# Fitting a helical minibinder to a HEAT repeat surface

A surface that mixes exposed leucines and methionines with acidic side chains poses a chemical problem: a binder must cover the nonpolar groups while leaving nearby charges with water or a suitable partner. The target here, a bacterial HEAT repeat-containing protein, presents such a surface to a 91-residue minibinder. All structures and binding effects described below are predicted by computation rather than measured.

Target sequence: MKPDRAEVSDKELKRVIADFLDMGHVENIVAMFLREPRYYAWTGEILHDERLSVRLGVMVLFEELQLVDPENLHLAIASLAEVVRHGQPLYRGEAVSLLGVINTCDARYIIERALDDEDVHVREMAKLTLADMI

Starting binder: NKRELLSQEEFEEADKVFDKIFEHAKNLDILESYLKELVEKSKGDKALLQDIRFLLFVVAYYKSKGETEVFQEVIDNLEFVQKNLRKAMAQ

Structure prediction before any mutation:
Amino acid sequence: MKPDRAEVSDKELKRVIADFLDMGHVENIVAMFLREPRYYAWTGEILHDERLSVRLGVMVLFEELQLVDPENLHLAIASLAEVVRHGQPLYRGEAVSLLGVINTCDARYIIERALDDEDVHVREMAKLTLADMI
Amino acid sequence: NKRELLSQEEFEEADKVFDKIFEHAKNLDILESYLKELVEKSKGDKALLQDIRFLLFVVAYYKSKGETEVFQEVIDNLEFVQKNLRKAMAQ
């Protein structure tokens, strides 16, 4: 099937971001987020990738963004809060870990809610993550 | 409890045996124990600690589900934190 339009959709960009993270090309995605901070809002969605390399890649991405773009990390929080509220236990625990990398007051508030998560592994991740944030 | 210290050669031999066990058995219990050790050795490097803890969470979760197929995926991802792991262990 050939495309009807020349534009790159948001859906296509999310796929490109995930594929680059899968390949370990974190610096390319850092540059993308610096140029287009609106991509931060996609973080929770990208974190739903079935490939562990993509999800760990998101962690590494935010560890780098913490160094070069700390004022914008908060833009990811709403989508991560959605993951913690509605995601499968695997993704909920990973989102809690990522919120710890973001390390803002709003991130802490969400992590604190996960101390009461129904899944024992998510609760343990929340506990350990909060211990490191002080 | 075991208080004997291993020589450099014994450390290298243990690593080789460990690698063979991981490759053959795909044993999440052994991997989980190894990652717990790495967490303790990573406390001086926050990013490394967060990455190892993330992997430990994934292993613990899949172990609780009885799923072993994630083993190789975790090993593969551990490789690209290998540089930081070696620095943390050198202290």
């Amino acid at each position: 099937m050939k495309p009807d339009r020349a534009e790159v959709s948001d859906k296509e960009l999310k796929r490109v971001i995930a594929d680059f993270l899968d390949m370990g090309h974190v610096e390319n995605i850092v540059a993308m987020f610096l140029r287009e901070p609106r991509y931060y809002a996609w973080t929770g969605e990208i974190l739903h990738d079935e490939r562990l390399s993509v999800r760990l890649g998101v962690m590494v991405l935010f560890e780098e963004l913490q160094l070069v773009d700390p004022e914008n990390l908060h833009l990811a929080i709403a989508s991560l809060a959605e993951v913690v509220r509605h995601g499968q236990p695997l993704y909920r625990g990973e989102a809690v870990s990522l919120l710890g990398v973001i390390n803002t007051c709003d991130a802490r508030y969400i992590i604190e809610r996960a101390l009461d998560d129904e899944d024992v592994h998510v609760r343990e991740m929340a506990k350990l993550t909060l211990a490191d944030m002080i | 409890n075991k208080r004997e210290l291993l020589s450099q050669e014994e450390f290298e031999e243990a690593d080789k045996v460990f690698d063979k066990i991981f490759e053959h058995a795909k044993n999440l219990d052994i991997l989980e124990s190894y990652l717990k050790e790495l967490v303790e050795k990573s406390k001086g490097d926050k990013a490394l600690l967060q990455d190892i803890r993330f992997l430990l969470f994934v292993v613990a979760y899949y172990k609780s589900k009885g799923e072993t197929e994630v083993f190789q995926e975790v090993i593969d991802n551990l490789e690209f934190v290998q540089k930081n792991l070696r620095k943390a262990m050198a202290q």

Each variant is made from, and compared with, the best design so far, called the template. Replacements always refer to the binder.

## V74R

V74, on binder helix 4, rests against target L52. Arginine here is computed to be unfavorable, and the starting design remains the template. R74 hydrogen-bonds to the backbone of target E50, but the binder shifts, and both position 74 and neighboring E73 lose hold of target L52. A long, charged side chain probably covers this leucine less well than valine does.

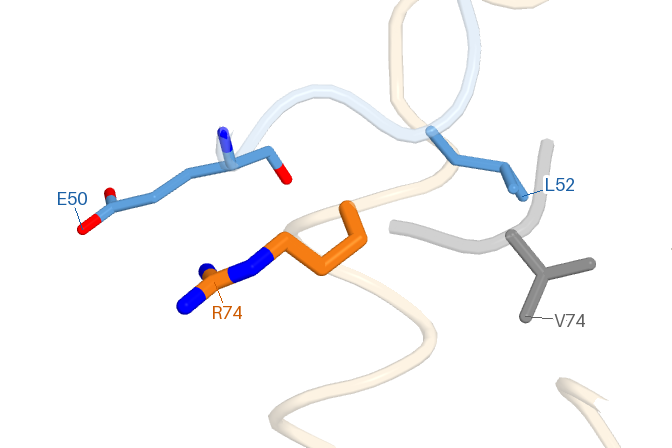
V74R near target E50 and L52, with the old binder overlaid on the new pose, the old side chain gray, the new one orange and target residues blue. The close-ups each come from a single predicted structure, whose polar contacts are dashed; the text counts only contacts that most of the models share.

## R53A

On binder helix 3, R53 lies against target M125 and L128 and forms a salt bridge with D132. Shortening it to alanine is computed to be strongly favorable, and this variant becomes the template. A53 still touches target L128, while binder L49 gains contact with target D132. One inference is that accommodating the bulky, flexible arginine costs more than its salt bridge returns.

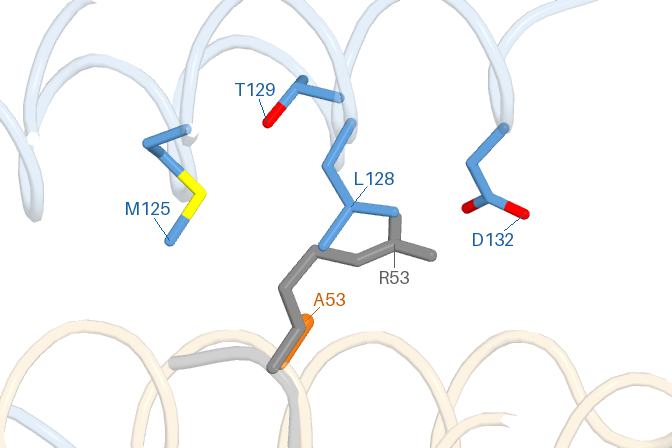
R53A beside target M125, L128, T129 and D132.

## D51Y

Binder D51 contacts target L56 and sits near the like charge of E63. Tyrosine is computed to be strongly unfavorable, so aspartate stays. The ring meets target M59 and V60 instead of L56. Although the charge repulsion is gone, the larger side chain may fit this space poorly.

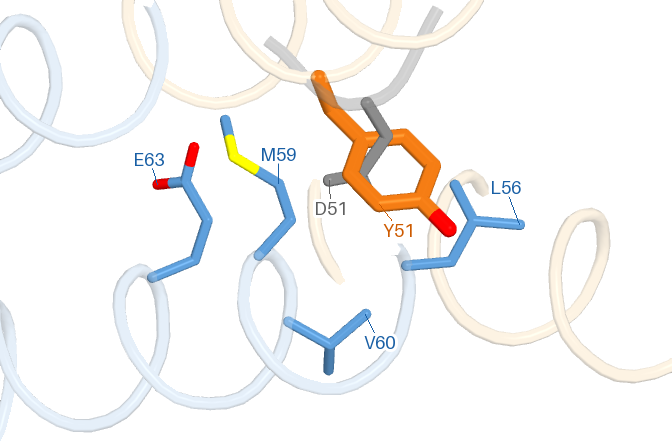
D51Y with target L56, M59, V60 and E63.

## F57S

The ring of binder F57 nestles among target L90, G93, E94, H121 and M125. Its replacement by serine is computed to be highly unfavorable and is discarded. S57 only grazes target M125, and the binder moves, suggesting that the ring anchors helix 3.

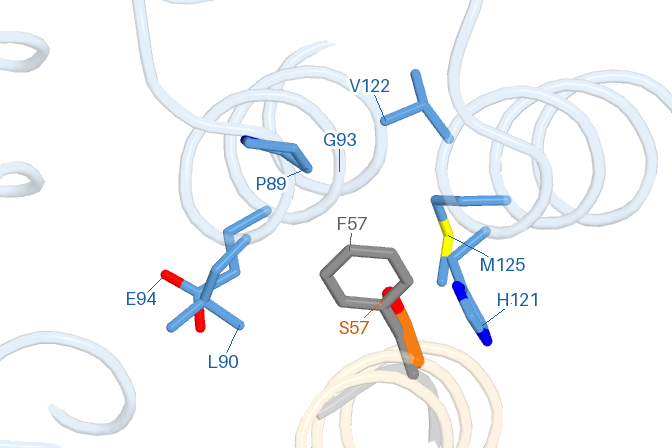
F57S amid target L90, G93, E94, H121 and M125.

## N1G

The binder's first residue, N1, touches target L67 and hydrogen-bonds to the backbone of Q66. Glycine is computed to be about neutral, leaving the template unchanged. A new backbone-to-backbone hydrogen bond with target L67 may offset the lost contacts.

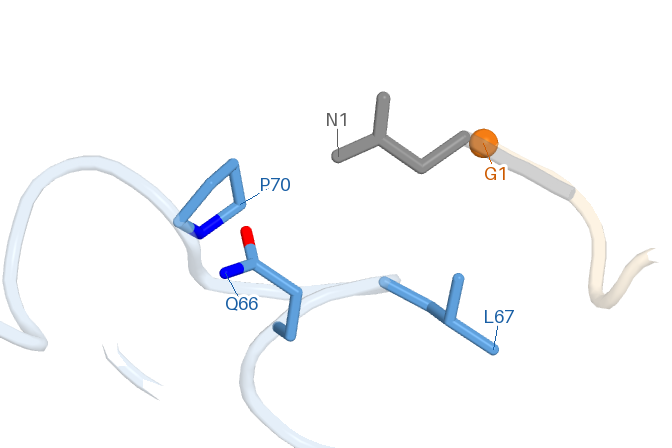
N1G near target Q66, L67 and P70.

## A60K/E69S/N77S/F80Y

Binder A60 hydrogen-bonds through its backbone to target H121. On helix 4, E69 has no stable partner, N77 touches target L52, S53 and L56, and F80 meets target G24. Together the replacements are computed to be favorable, and all four enter the template.

K60 forms a salt bridge with target E124, and S69 still lacks a partner. S77 only brushes target L52 and L56, Y80 stays on target G24, and binder V74 gains packing against target L52. The new charge pair is a plausible contributor, but no replacement can be credited individually.

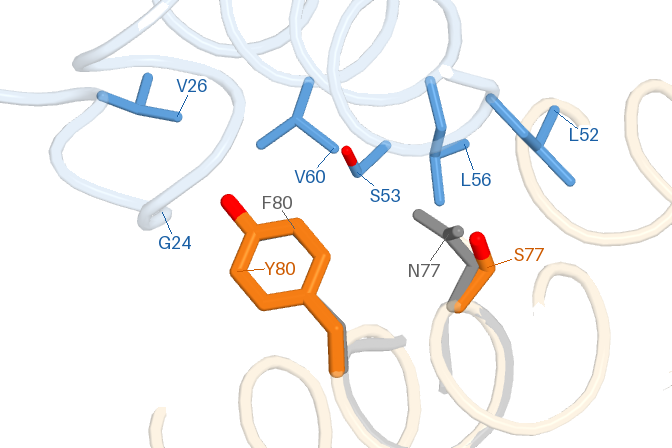
F80Y and N77S with target G24, L52, S53 and L56.

## N1M/Q50R/D51K/Y61F

In the template, N1 meets target Q66 and L67, Q50 meets V101, D51 meets L56, and Y61 covers P89 and L90. This combination is computed to be strongly unfavorable and is dropped. R50 and K51 form salt bridges with target D132 and E63, respectively, and F61 preserves the ring contacts. However, M1 has no lasting contact, and binder L55 leaves target L56. Added charge pairs may not repay the cost of lost packing and of removing water from the charges.

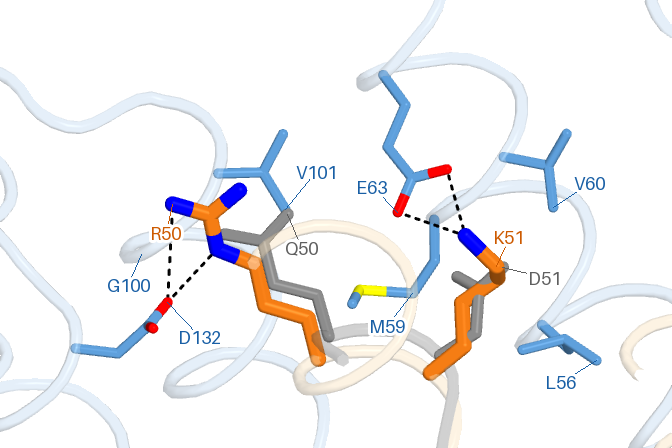
Q50R and D51K with target L56, E63, V101 and D132.

## N1I/Q50L/E73Y/N84V

N1 and Q50 change again, now with E73, which packs against target L52 and hydrogen-bonds to its backbone, and N84, which skims target V60. The result is computed to be highly unfavorable, and the template stands. L50 reaches target G100, V101 and T129, while V84 remains marginal. I1 disengages, Y73 lacks the hydrogen bond, and binder D51, L55 and Y62 lose target L56, L52 and L90, respectively. Poorer coverage of these leucines could explain the result.

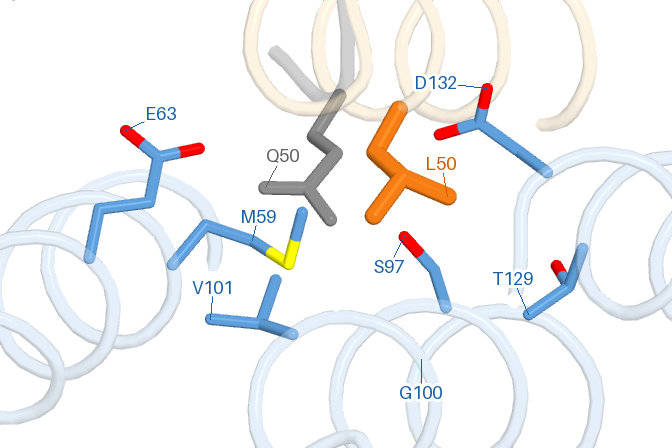
Q50L near target G100, V101 and T129.

## F57Y

This replacement adds a hydroxyl to the ring seated between target L90 and M125. The effect is computed to be essentially neutral, and F57 is retained. Tyrosine preserves the packing and adds hydrogen bonds to the backbones of target P89, L90 and G93, while binder E73 loses its bond to target L52. The new bonds may simply balance that loss and the hydroxyl's separation from water.

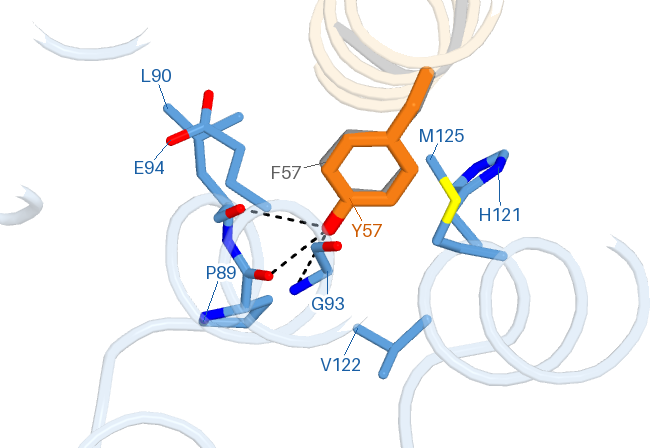
F57Y with target P89, L90, G93, H121 and M125.

## A47N

Binder A47 touches target E63. Asparagine is computed to make little difference and is not adopted. It keeps that contact, suggesting room for a modestly larger side chain, although binder V74 loses its contact with target L52.

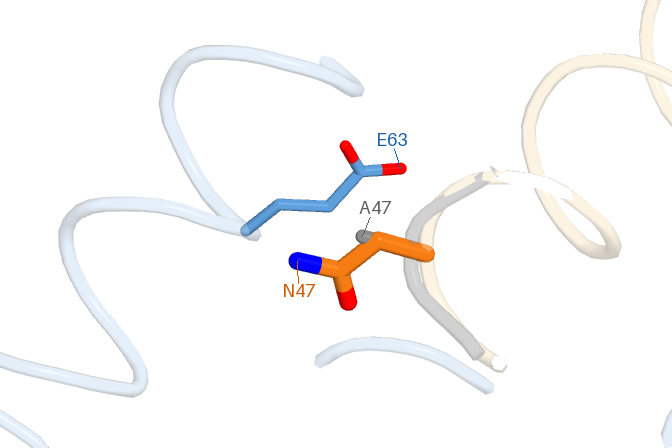
A47N beside target E63.

## N1L

Leucine replaces the asparagine that engages target Q66 and L67. The change is computed to be roughly neutral, so N1 stays. L1 lies against target L67 and P70, apparently an even exchange of a hydrogen bond for nonpolar contact.

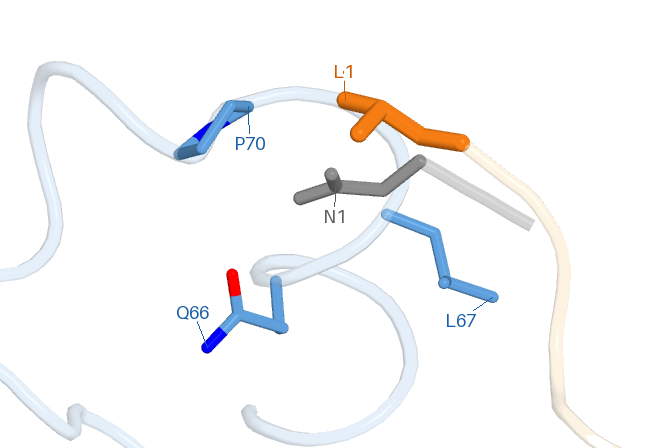
N1L alongside target Q66, L67 and P70.

## N1T/K46R/F57L/K60E

Besides N1 and the F57 ring, this variant alters K46, hydrogen-bonded to the backbone of target D132, and K60, paired with target E124. It is computed to be strongly unfavorable and is set aside. T1 makes no stable contact, R46 adds a bond to the backbone of target G100, and L57 touches the same residues as the ring. E60 meets target H121, but the salt bridge is gone. An acid near target E124 and less complete filling by leucine are both possible causes.

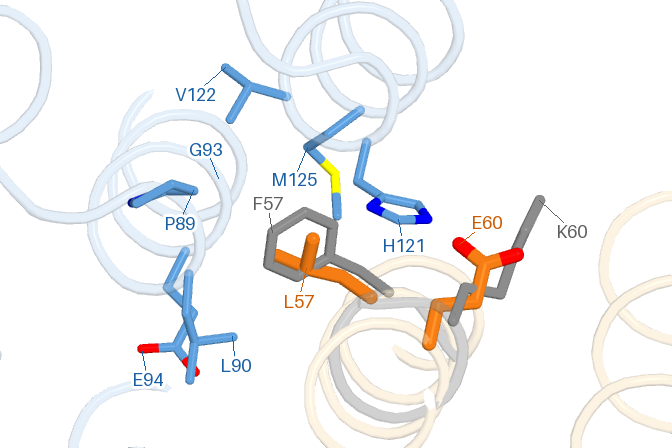
F57L and K60E with target L90, E94, H121 and M125.

## Y61F

Binder Y61 covers target P89 and L90. Removing its hydroxyl is computed to be near neutral, and the template keeps tyrosine. F61 holds both contacts and adds target H121, so the ring probably matters more than the hydroxyl.

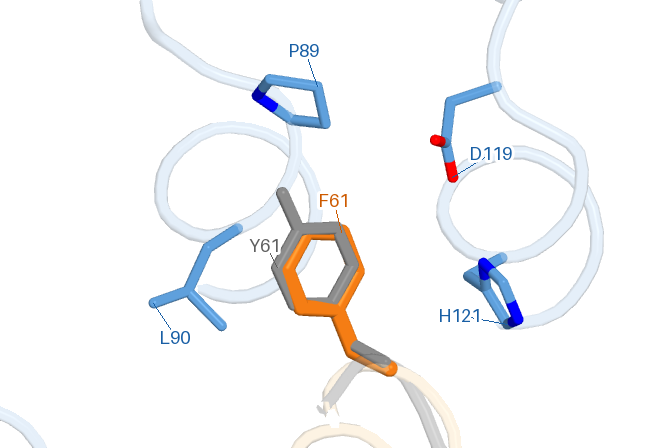
Y61F near target P89, L90, D119 and H121.

## A47R/D51H/F54L/E73G

Binder F54 spans target R55, L56, M59 and E94, while A47, D51 and E73 touch target E63, L56 and L52, respectively. Replacing all four is computed to be highly unfavorable, and none is kept. R47 and H51 form hydrogen bonds around target E63, and L54 exchanges target R55 for S97 and M125. G73 scarcely reaches target L52, which also loses binder L55 and V74. Uncovering this leucine may contribute, though the individual effects cannot be separated.

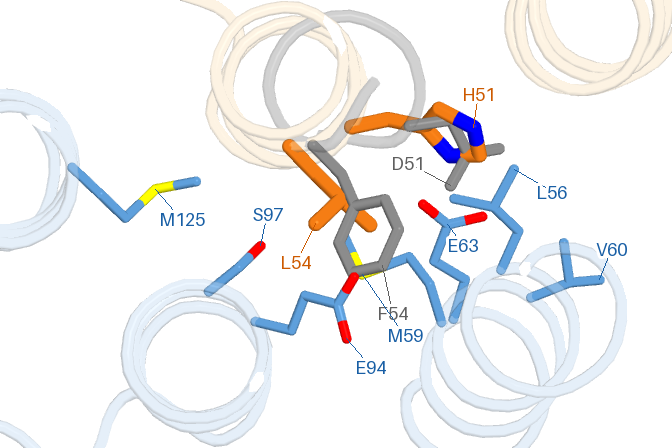
F54L and D51H among target L56, M59, E63 and E94.

## S77L

Binder S77 lightly touches target L52 and L56. Leucine is computed to be unfavorable, so serine remains. L77 packs against target L56, but binder Q50 moves from target V101 to S97, and binder N1 and A47 lose packing. The added bulk may disturb the seating of distant residues.

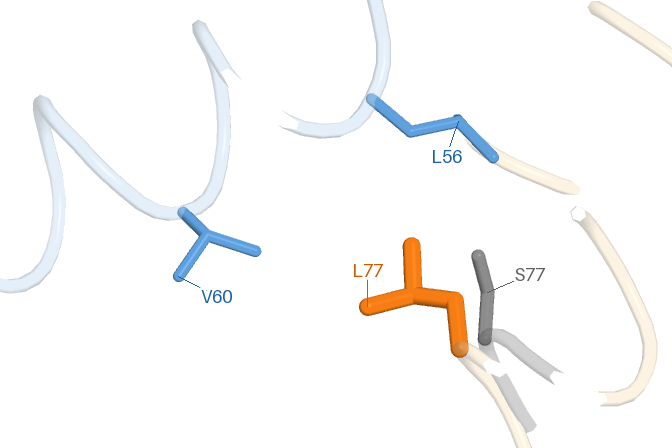
S77L near target L56 and V60, with the old binder overlaid on the new pose.

## A47H/F57T/V74Y/Y80H

These replacements remove the F57 ring and alter A47, V74 and Y80, which meet target E63, L52 and G24, respectively. The variant is computed to be strongly unfavorable and is not carried forward. No reliable arrangement of the complex emerges, so contacts cannot explain the result, although it is consistent with F57S.

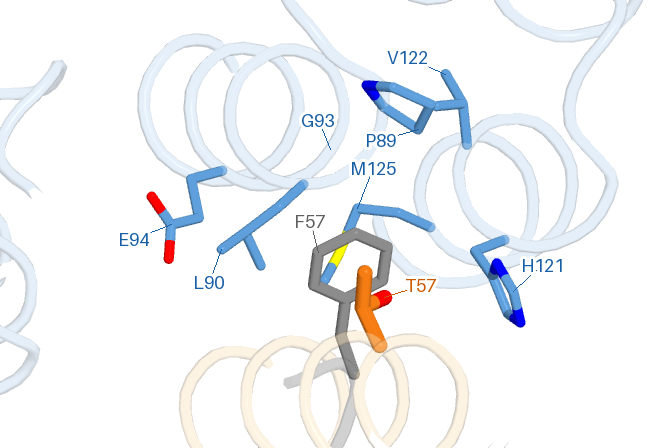
F57T with target L90, G93, E94, H121 and M125.

## L55F

Binder L55 bridges target L52 and L56. Phenylalanine is computed to be unfavorable, and the template is retained. F55 touches only target L56, while binder D51 loses that leucine and Y80 loses target G24. The rigid ring seems less suited to this space than branched leucine.

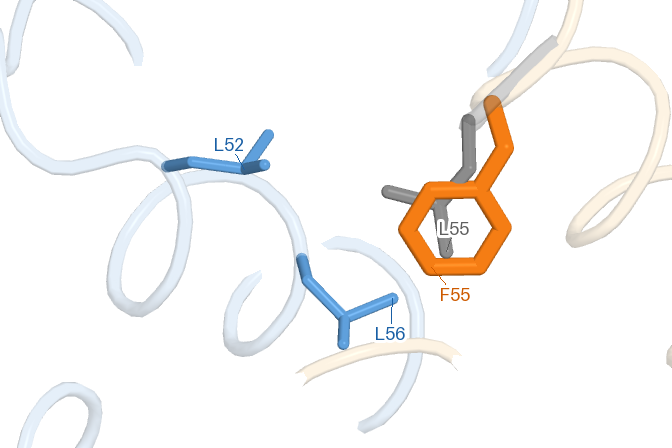
L55F against target L52 and L56.

## The resulting design

The best design carries R53A/A60K/E69S/N77S/F80Y. It is computed to be far more favorable than the start, with a confidently predicted interface.

Final binder: NKRELLSQEEFEEADKVFDKIFEHAKNLDILESYLKELVEKSKGDKALLQDIAFLLFVVKYYKSKGETSVFQEVIDSLEYVQKNLRKAMAQ

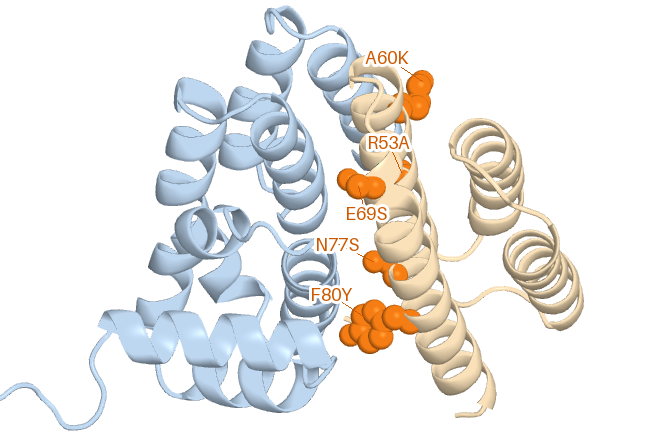
The final complex, with the target pale blue, the binder pale orange and side chains that differ from the start as orange spheres.

## What this target wants

The predictions favor an interface built on binder helix 3. Position 57 calls for an aromatic ring, phenylalanine or tyrosine, between target L90 and M125, and either ring serves at 61. F54 packs broadly, although it is never varied alone. Binder L55, V58 and V74 cover target L52 with aliphatic side chains, supported by E73 and its hydrogen bond to the target backbone.

Around this core, the predictions favor alanine over arginine at 53 and serine over leucine at 77. Lysine at 60 complements target E124, with the caution that it arrives as part of a group. Positions 1 and 47 tolerate the single replacements tried. The changes to avoid are a small polar residue at 57, tyrosine at 51, phenylalanine at 55 and arginine at 74, along with new polar contacts that come at the expense of covering the target's leucines.